Target, an HTH cro/C1-type domain-containing protein from Pedobacter: MSRAKNDQNSEHIKQVLKLVGERIRSLREAKGERNYEKFAFKHDLNRTQLWRYENGEDLNFSSLLKVLSALDISLAEFFSEGFDQPTK

Starting minibinder: MSEEIRSKLKWLAEIAGGANEEVIDEVERILAEGGDDVEERLLSISDNYSSPELIMAAAAVVSIRRELRRAS

This is the structural model for those sequences.
């Protein structure tokens, strides 16, 4: 029981982190920064960590804010799209 | 309006695996107050909650507020 409930929580968390990573990558690419290594270097971000975030790995909130600053987007704007639950 | 907001926040809390309604309410309060220091205030509470909880709460609150602006 407790293991199944923990697995469900972990799955939900992974889904949200995947959405976060996908939006980070989409925004970076929309800015014409298709090379994530050059983007990371340009903004003093660790390129291995950036790759992990874009692929849905855990990131802490302060790291998210650093990435959003590099993308030149506010927190409110970042979460305004791509996080709506589709009804169908 | 308050009921609709809480319904959507409850759905997001379910996908976060039971994220505490307290963190959702606190993030909602911070975002509703607004200002240039919203991110600093979110950081000030970030050690009180897990990062996934805070991220989920922020995503939920922003999404709901956007829907409310569209409805008004």
């Amino acid at each position: 029981m407790s293991r199944a409930k923990n697995d469900q929580n972990s799955e939900h968390i992974k889904q949200v982190l995947k959405l976060v990573g996908e939006r980070i990558r989409s925004l970076r690419e929309a800015k014409g920064e298709r090379n994530y290594e050059k983007f990371a270097f340009k903004h003093d971000l660790n390129r291995t960590q950036l790759w992990r975030y874009e692929n849905g790995e855990d990131l802490n909130f302060s790291s998210l804010l650093k990435v959003l600053s590099a993308l030149d987007i506010s927190l409110a704007e970042f979460f305004s799209e791509g996080f709506d639950q589709p009804t169908k | 309006m308050s009921e609709e907001i809480r319904s959507k926040l409850k759905w997001l809390a379910e996908i976060a695996g039971g994220a505490n309604e307290e963190v959702i309410d606190e993030v909602e309060r911070i975002l509703a107050e607004g200002g240039d220091d919203v991110e600093e205030r979110l950081l000030s509470i970030s050690d009180n909650y897990s990062s996934p909880e805070l991220i989920m709460a922020a995503a939920a609150v922003v999404s709901i507020r956007r829907e409310l602006r569209r409805a008004s």

The site is a largely hydrophobic, helical surface that includes the target's Ile13, Val16, Phe61, Leu64, Leu65 and Phe79, bordered by a loop carrying Phe83, Asp84 and Gln85. The binder lays helix 4 across it, with helices 1 and 3 at the edges. All structures and binding effects here are computed predictions, not experimental findings.

Each candidate makes substitutions in the reference, the best binder so far, and is compared with it.

## Candidate 1: Ser46Phe

Ser46, in binder helix 3, only grazes the target's Phe61. The Ser46Phe variant's engagement with the target likely fades. No reliable pose emerges, and the ring may be too bulky for this spot.

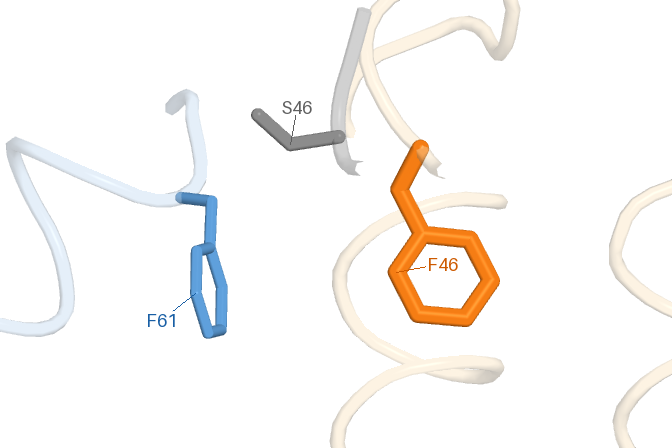
Ser46Phe beside target Phe61, with the old side chain gray, the new one orange and target residues blue. These views use one predicted model apiece and draw its polar contacts as dashes; only those that persist from model to model count as bonds in the text.

## Candidate 2: Ser63Glu

Ser63, in helix 4, lightly brushes the target's Phe79 and Phe83. Modeled as glutamate, it appears to impair binding severely. The pose is uncertain, but a carboxylate would plausibly be unwelcome near aromatic rings, backbone carbonyls and the target's Asp84.

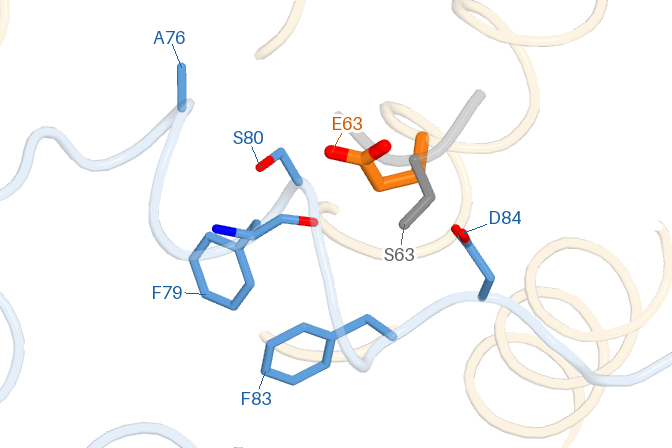
Ser63Glu, overlaid on the earlier pose, near target Phe79, Ser80, Phe83 and Asp84.

## Candidate 3: Leu42Lys + Leu54Val

Both leucines, from helices 3 and 4, rest against the target's Phe61. This form is predicted to perform worse than the reference, and has no dependable pose. Adding charge and shortening a side chain could each weaken the cover over Phe61, though their effects cannot be separated.

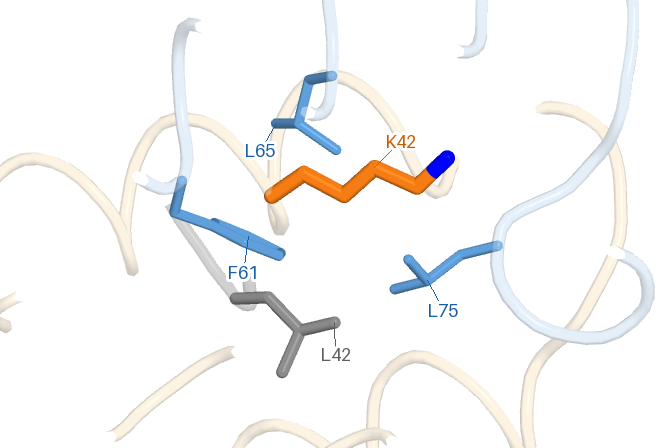
Leu42Lys with target Phe61, Leu65 and Leu75.

## Candidate 4: Ile55Leu

Ile55, in helix 4, nestles among the target's Phe61, Leu64 and Phe79. Ile55Leu brings a predicted loss of affinity and leaves the pose unresolved. Since the two residues are isomers, branching probably matters here.

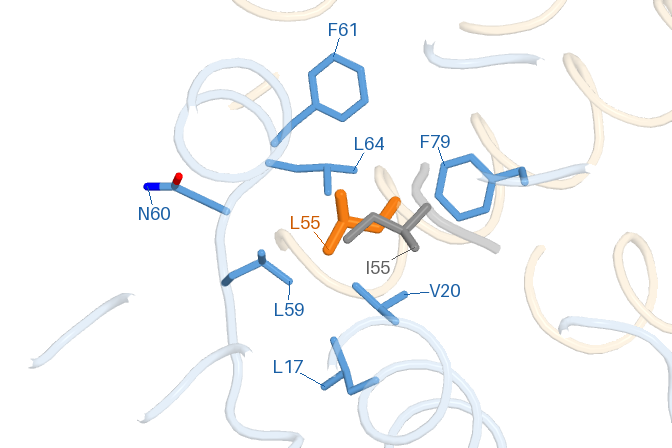
Ile55Leu among target Phe61, Leu64 and Phe79.

## Candidate 5: Ala58Val

Ala58, in helix 4, contacts the target's Phe79. With valine here, engagement likely intensifies greatly. Val58 reaches the target's Leu75 as well as Phe79, apparently filling hydrophobic space that alanine leaves empty. Binder helix 1 also gains contacts: Lys8 forms a salt bridge with target Asp84, Leu12 touches the same residue, and Ile15 meets target Val16. This candidate becomes the reference.

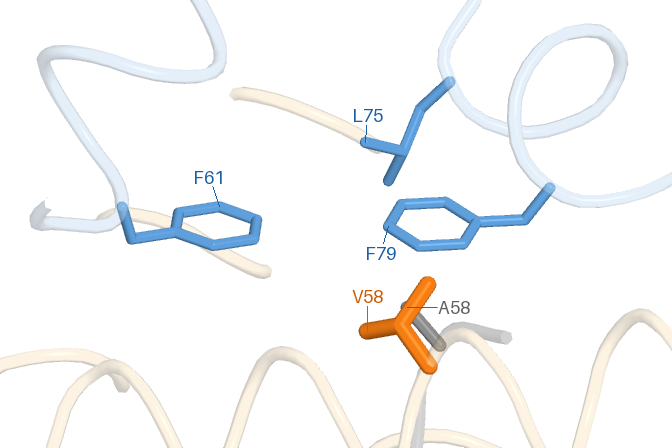
Ala58Val with target Phe61, Leu75 and Phe79.

## Candidate 6: Gly18Ala

Gly18, in helix 1, makes only glancing contact with the target's Asn9. The modeled Gly18Ala substitution appears to enhance binding. The new methyl group lies against the target's Asn9 and His12, although binder Leu42 loses touch with target Leu75. The added packing may help, as may alanine's greater preference for helices. The reference now carries Gly18Ala + Ala58Val.

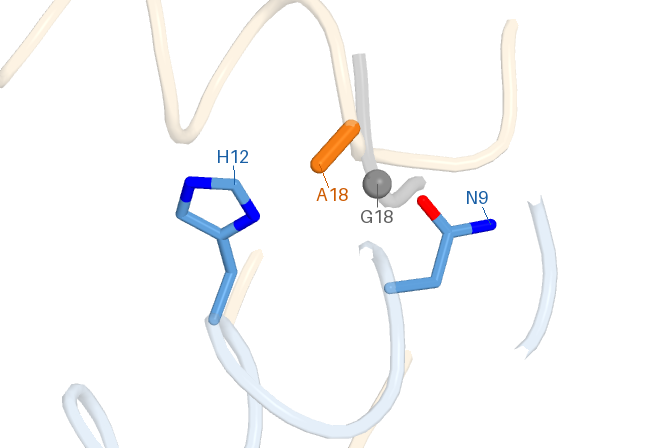
Gly18Ala beside target Asn9 and His12.

## Candidate 7: Glu67Asp

Glu67, in helix 4, sits close to the like-charged Asp84 of the target. The Glu67Asp form is expected to bind less well than the reference. Asp67 remains near Asp84, so the shorter side chain probably keeps the repulsion while supporting the helix less well.

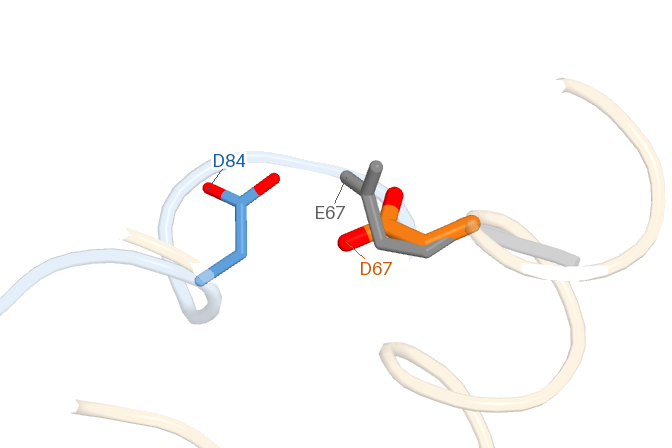
Glu67Asp near target Asp84.

## Candidate 8: Leu43Met

Leu43, in helix 3, lies against the target's Phe61, Ser62 and Leu65. Predicted affinity for Leu43Met is about level with the reference. Methionine keeps the same partners, and binder Leu42 regains target Leu75. Either hydrophobic side chain seems to serve, and the reference keeps leucine.

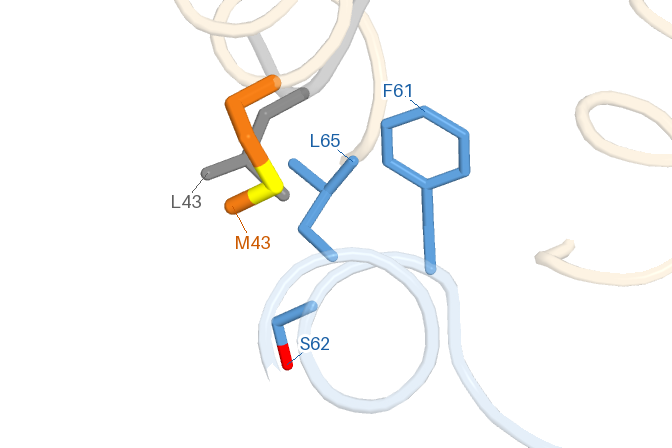
Leu43Met against target Phe61, Ser62 and Leu65.

## Candidate 9: Ser51Gln

Ser51, in helix 4, touches the target's Asn60 and hydrogen-bonds to the backbone of Phe61. Engagement likely weakens with Ser51Gln. Glutamine preserves both interactions, so local contacts do not explain the result. Farther away, binder Trp11 gains target Leu19 but loses His12 and a hydrogen bond to the Phe83 backbone, while binder Leu12 leaves target Asp84.

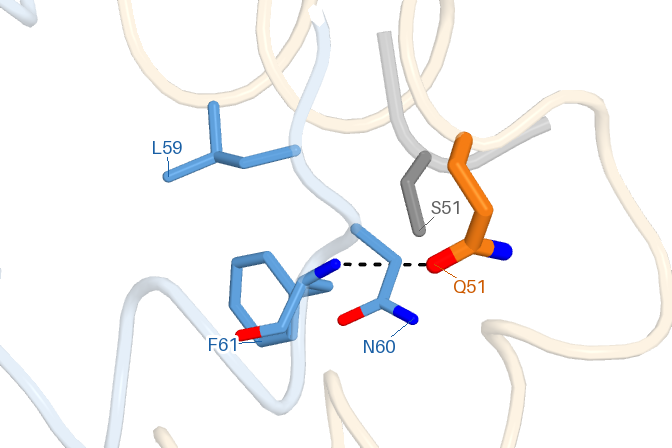
Ser51Gln with target Leu59, Asn60 and Phe61.

## Candidate 10: Leu54Asp + Ser63Glu

Leu54 covers the target's Phe61, and in this reference Ser63 hydrogen-bonds to the backbone of target Phe79. In the model, the pair appears to damage binding badly, and no trustworthy pose results. Ser63Glu already has a large predicted cost alone, so the share of Leu54Asp is unknown, though a charge against Phe61 is chemically unpromising.

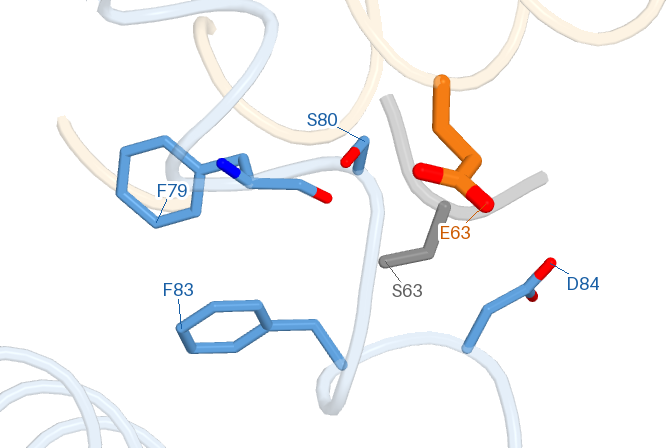
Ser63Glu near target Phe79, Ser80, Phe83 and Asp84.

## Candidate 11: Leu42Ile

Leu42 leans on the target's Phe61. The Leu42Ile form is predicted to perform on a par with the reference. Isoleucine holds that contact, suggesting that a hydrophobic side chain of this size suffices. Nearby and distant contacts shift with little net effect, including the loss of binder Ile55's contact with target Leu64. The reference is unchanged.

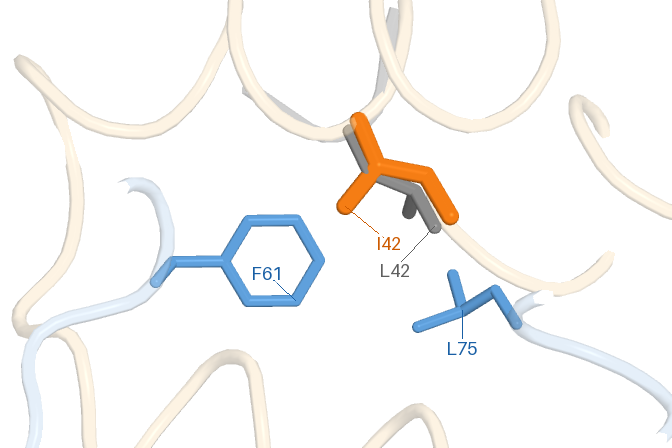
Leu42Ile with target Phe61 and Leu75.

## Candidate 12: Met56Ile + Ala59Met

In helix 4, Met56 touches the target's His12, Ile13 and Val16, while Ala59 touches Phe79 and Phe83. Together the substitutions give roughly equal predicted affinity. Ile56 gives up target His12, Met59 adds target Val16, and binder Trp11 shifts toward target Gln15 and Leu19. A gain may offset a loss, or both substitutions may be neutral. The pair is not adopted.

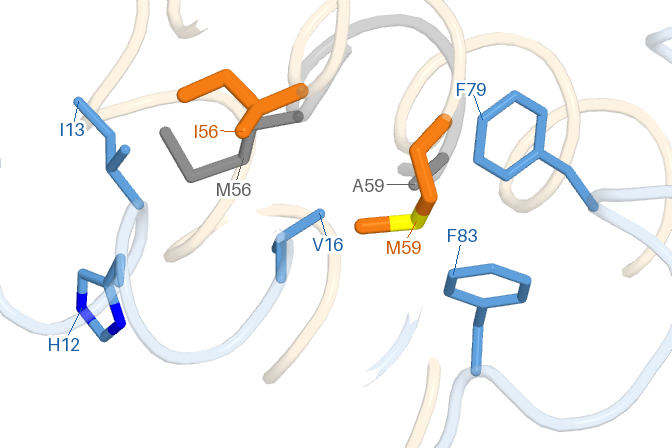
Met56Ile + Ala59Met with target His12, Ile13, Val16, Phe79 and Phe83.

## Candidate 13: Ser46Trp

Ser46 sits at the fringe of the target's Phe61. The Ser46Trp variant's engagement likely falls sharply. The indole does reach the target's Asn60 and Phe61, but taken with Ser46Phe, the result suggests that a large ring crowds this edge despite the added contact.

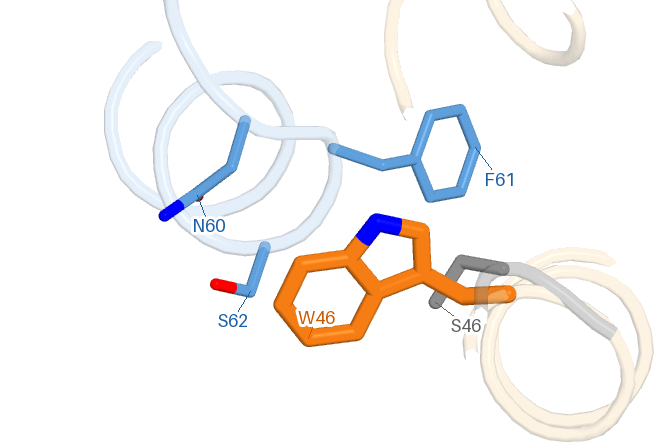
Ser46Trp beside target Asn60, Phe61 and Ser62.

## Candidate 14: Ala59Tyr

Ala59 faces the target's Phe79 and Phe83. Ala59Tyr, as modeled, appears to impair binding greatly. Tyrosine adds target Val16, as methionine does, but binder Lys8 and Trp11 no longer pack against target Asp84, and Trp11 loses its bond to the Phe83 backbone. The rigid ring may push this loop away from helix 1.

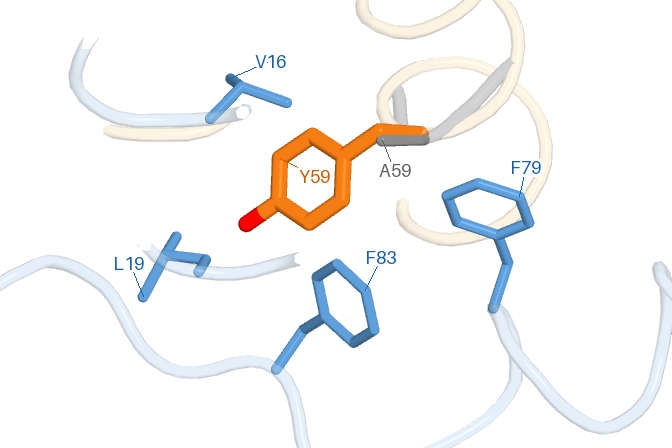
Ala59Tyr among target Val16, Leu19, Phe79 and Phe83.

## Candidate 15: Trp11Arg

Trp11, in helix 1, spans the target's His12, Gln15, Asp84, Gln85 and Pro86 and hydrogen-bonds to the Phe83 backbone. The Trp11Arg form is predicted to perform far worse than the reference. Arginine finds no stable contact, even with Asp84 nearby. Binder Ile15 also loses target Val16, and binder Glu39 loses target Leu75. The broad indole probably provides an anchor that a flexible, charged chain cannot.

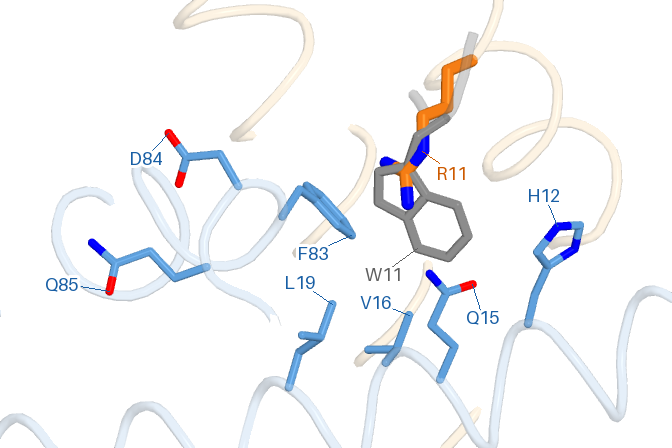
Trp11Arg near target His12, Gln15, Phe83, Asp84 and Gln85.

## Candidate 16: Leu42Gln

Leu42 forms part of the cover over the target's Phe61. Leu42Gln causes a large predicted loss of affinity, with no convincing pose. Glutamine is similar in size but polar, so the contrast with isoleucine points to a need for hydrophobicity.

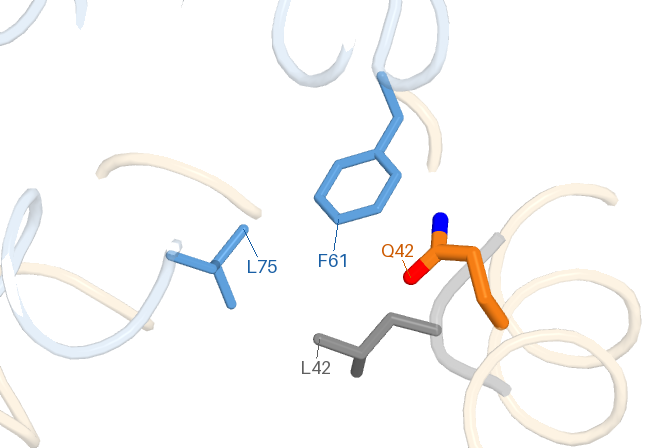
Leu42Gln, overlaid on the earlier pose, with target Phe61 and Leu75.

## Candidate 17: Ala59Met + Ser63Gln

Ala59 contacts the target's Phe79 and Phe83, and Ser63 bonds to the Phe79 backbone. This variant's engagement likely strengthens. Met59 adds target Val16, while Gln63 hydrogen-bonds to the backbones of target Phe79 and Ser80 and lies against Phe83. Binder Lys8 takes over the bond to the Phe83 backbone from Trp11, which trades target His12 for Leu19 and a hydrogen bond to Gln15.

Unlike glutamate, glutamine is neutral and can donate hydrogen bonds to carbonyls, which may explain why it fits. Neither substitution is tested alone, so the credit belongs to the pair, and both enter the reference.

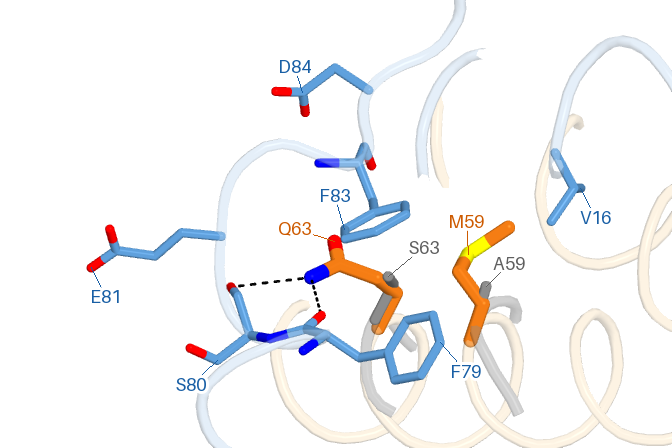
Ala59Met + Ser63Gln with target Val16, Phe79, Ser80 and Phe83.

## Candidate 18: Trp11Glu + Leu42Val

Trp11 now hydrogen-bonds to the target's Gln15 and touches Leu19, Phe83, Asp84 and Gln85, while Leu42 meets target Phe61. The modeled combination appears to impair binding severely, and its pose cannot be trusted. Replacing the indole with a negative charge near Asp84 is a plausible cause, but the smaller valine may contribute.

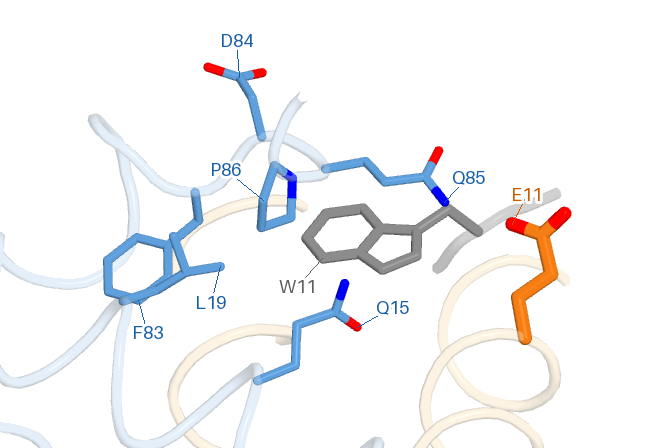
Trp11Glu, overlaid on the earlier pose, near target Gln15, Leu19, Phe83 and Asp84.

## The resulting design

The best design is candidate 17, which carries Gly18Ala + Ala58Val + Ala59Met + Ser63Gln. It has a confidently modeled interface and is predicted to bind far better than the start.

Final sequence: MSEEIRSKLKWLAEIAGAANEEVIDEVERILAEGGDDVEERLLSISDNYSSPELIMAVMAVVQIRRELRRAS

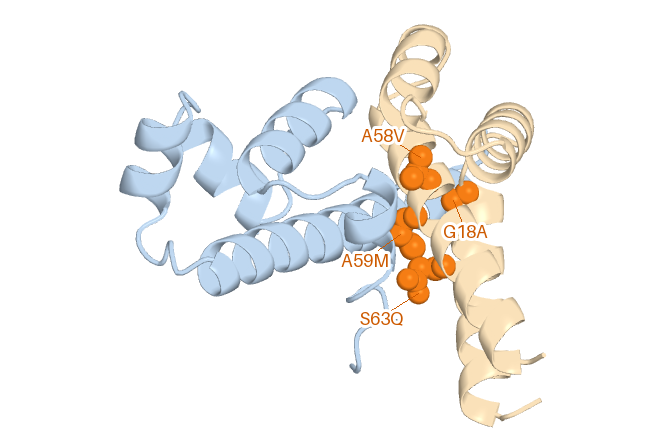
The whole final complex, with the target pale blue, the binder pale orange and side chains that differ from the start as orange spheres.

## What the target wants

The predictions favor a closely fitted hydrophobic face on binder helix 4: isoleucine at 55 against target Leu64, valine at 58 against target Leu75 and Phe79, and flexible methionine at 59 paired with a neutral hydrogen-bond donor, glutamine, at 63. Around target Phe61, they favor leucine or isoleucine at binder position 42, leucine or methionine at 43, and small serines at 46 and 51. Leu54 also packs there, though it is never varied alone. On helix 1, they favor tryptophan at 11 and alanine at 18, with Lys8 forming a salt bridge to target Asp84.

They disfavor large aromatic rings at binder positions 46 and 59, a polar side chain at 42, glutamate at 63 and replacement of Trp11 with a charged residue. Even the conservative Ile55Leu and Glu67Asp carry a predicted cost. Added contact appears to help only where the side chain suits the shape and polarity of the space.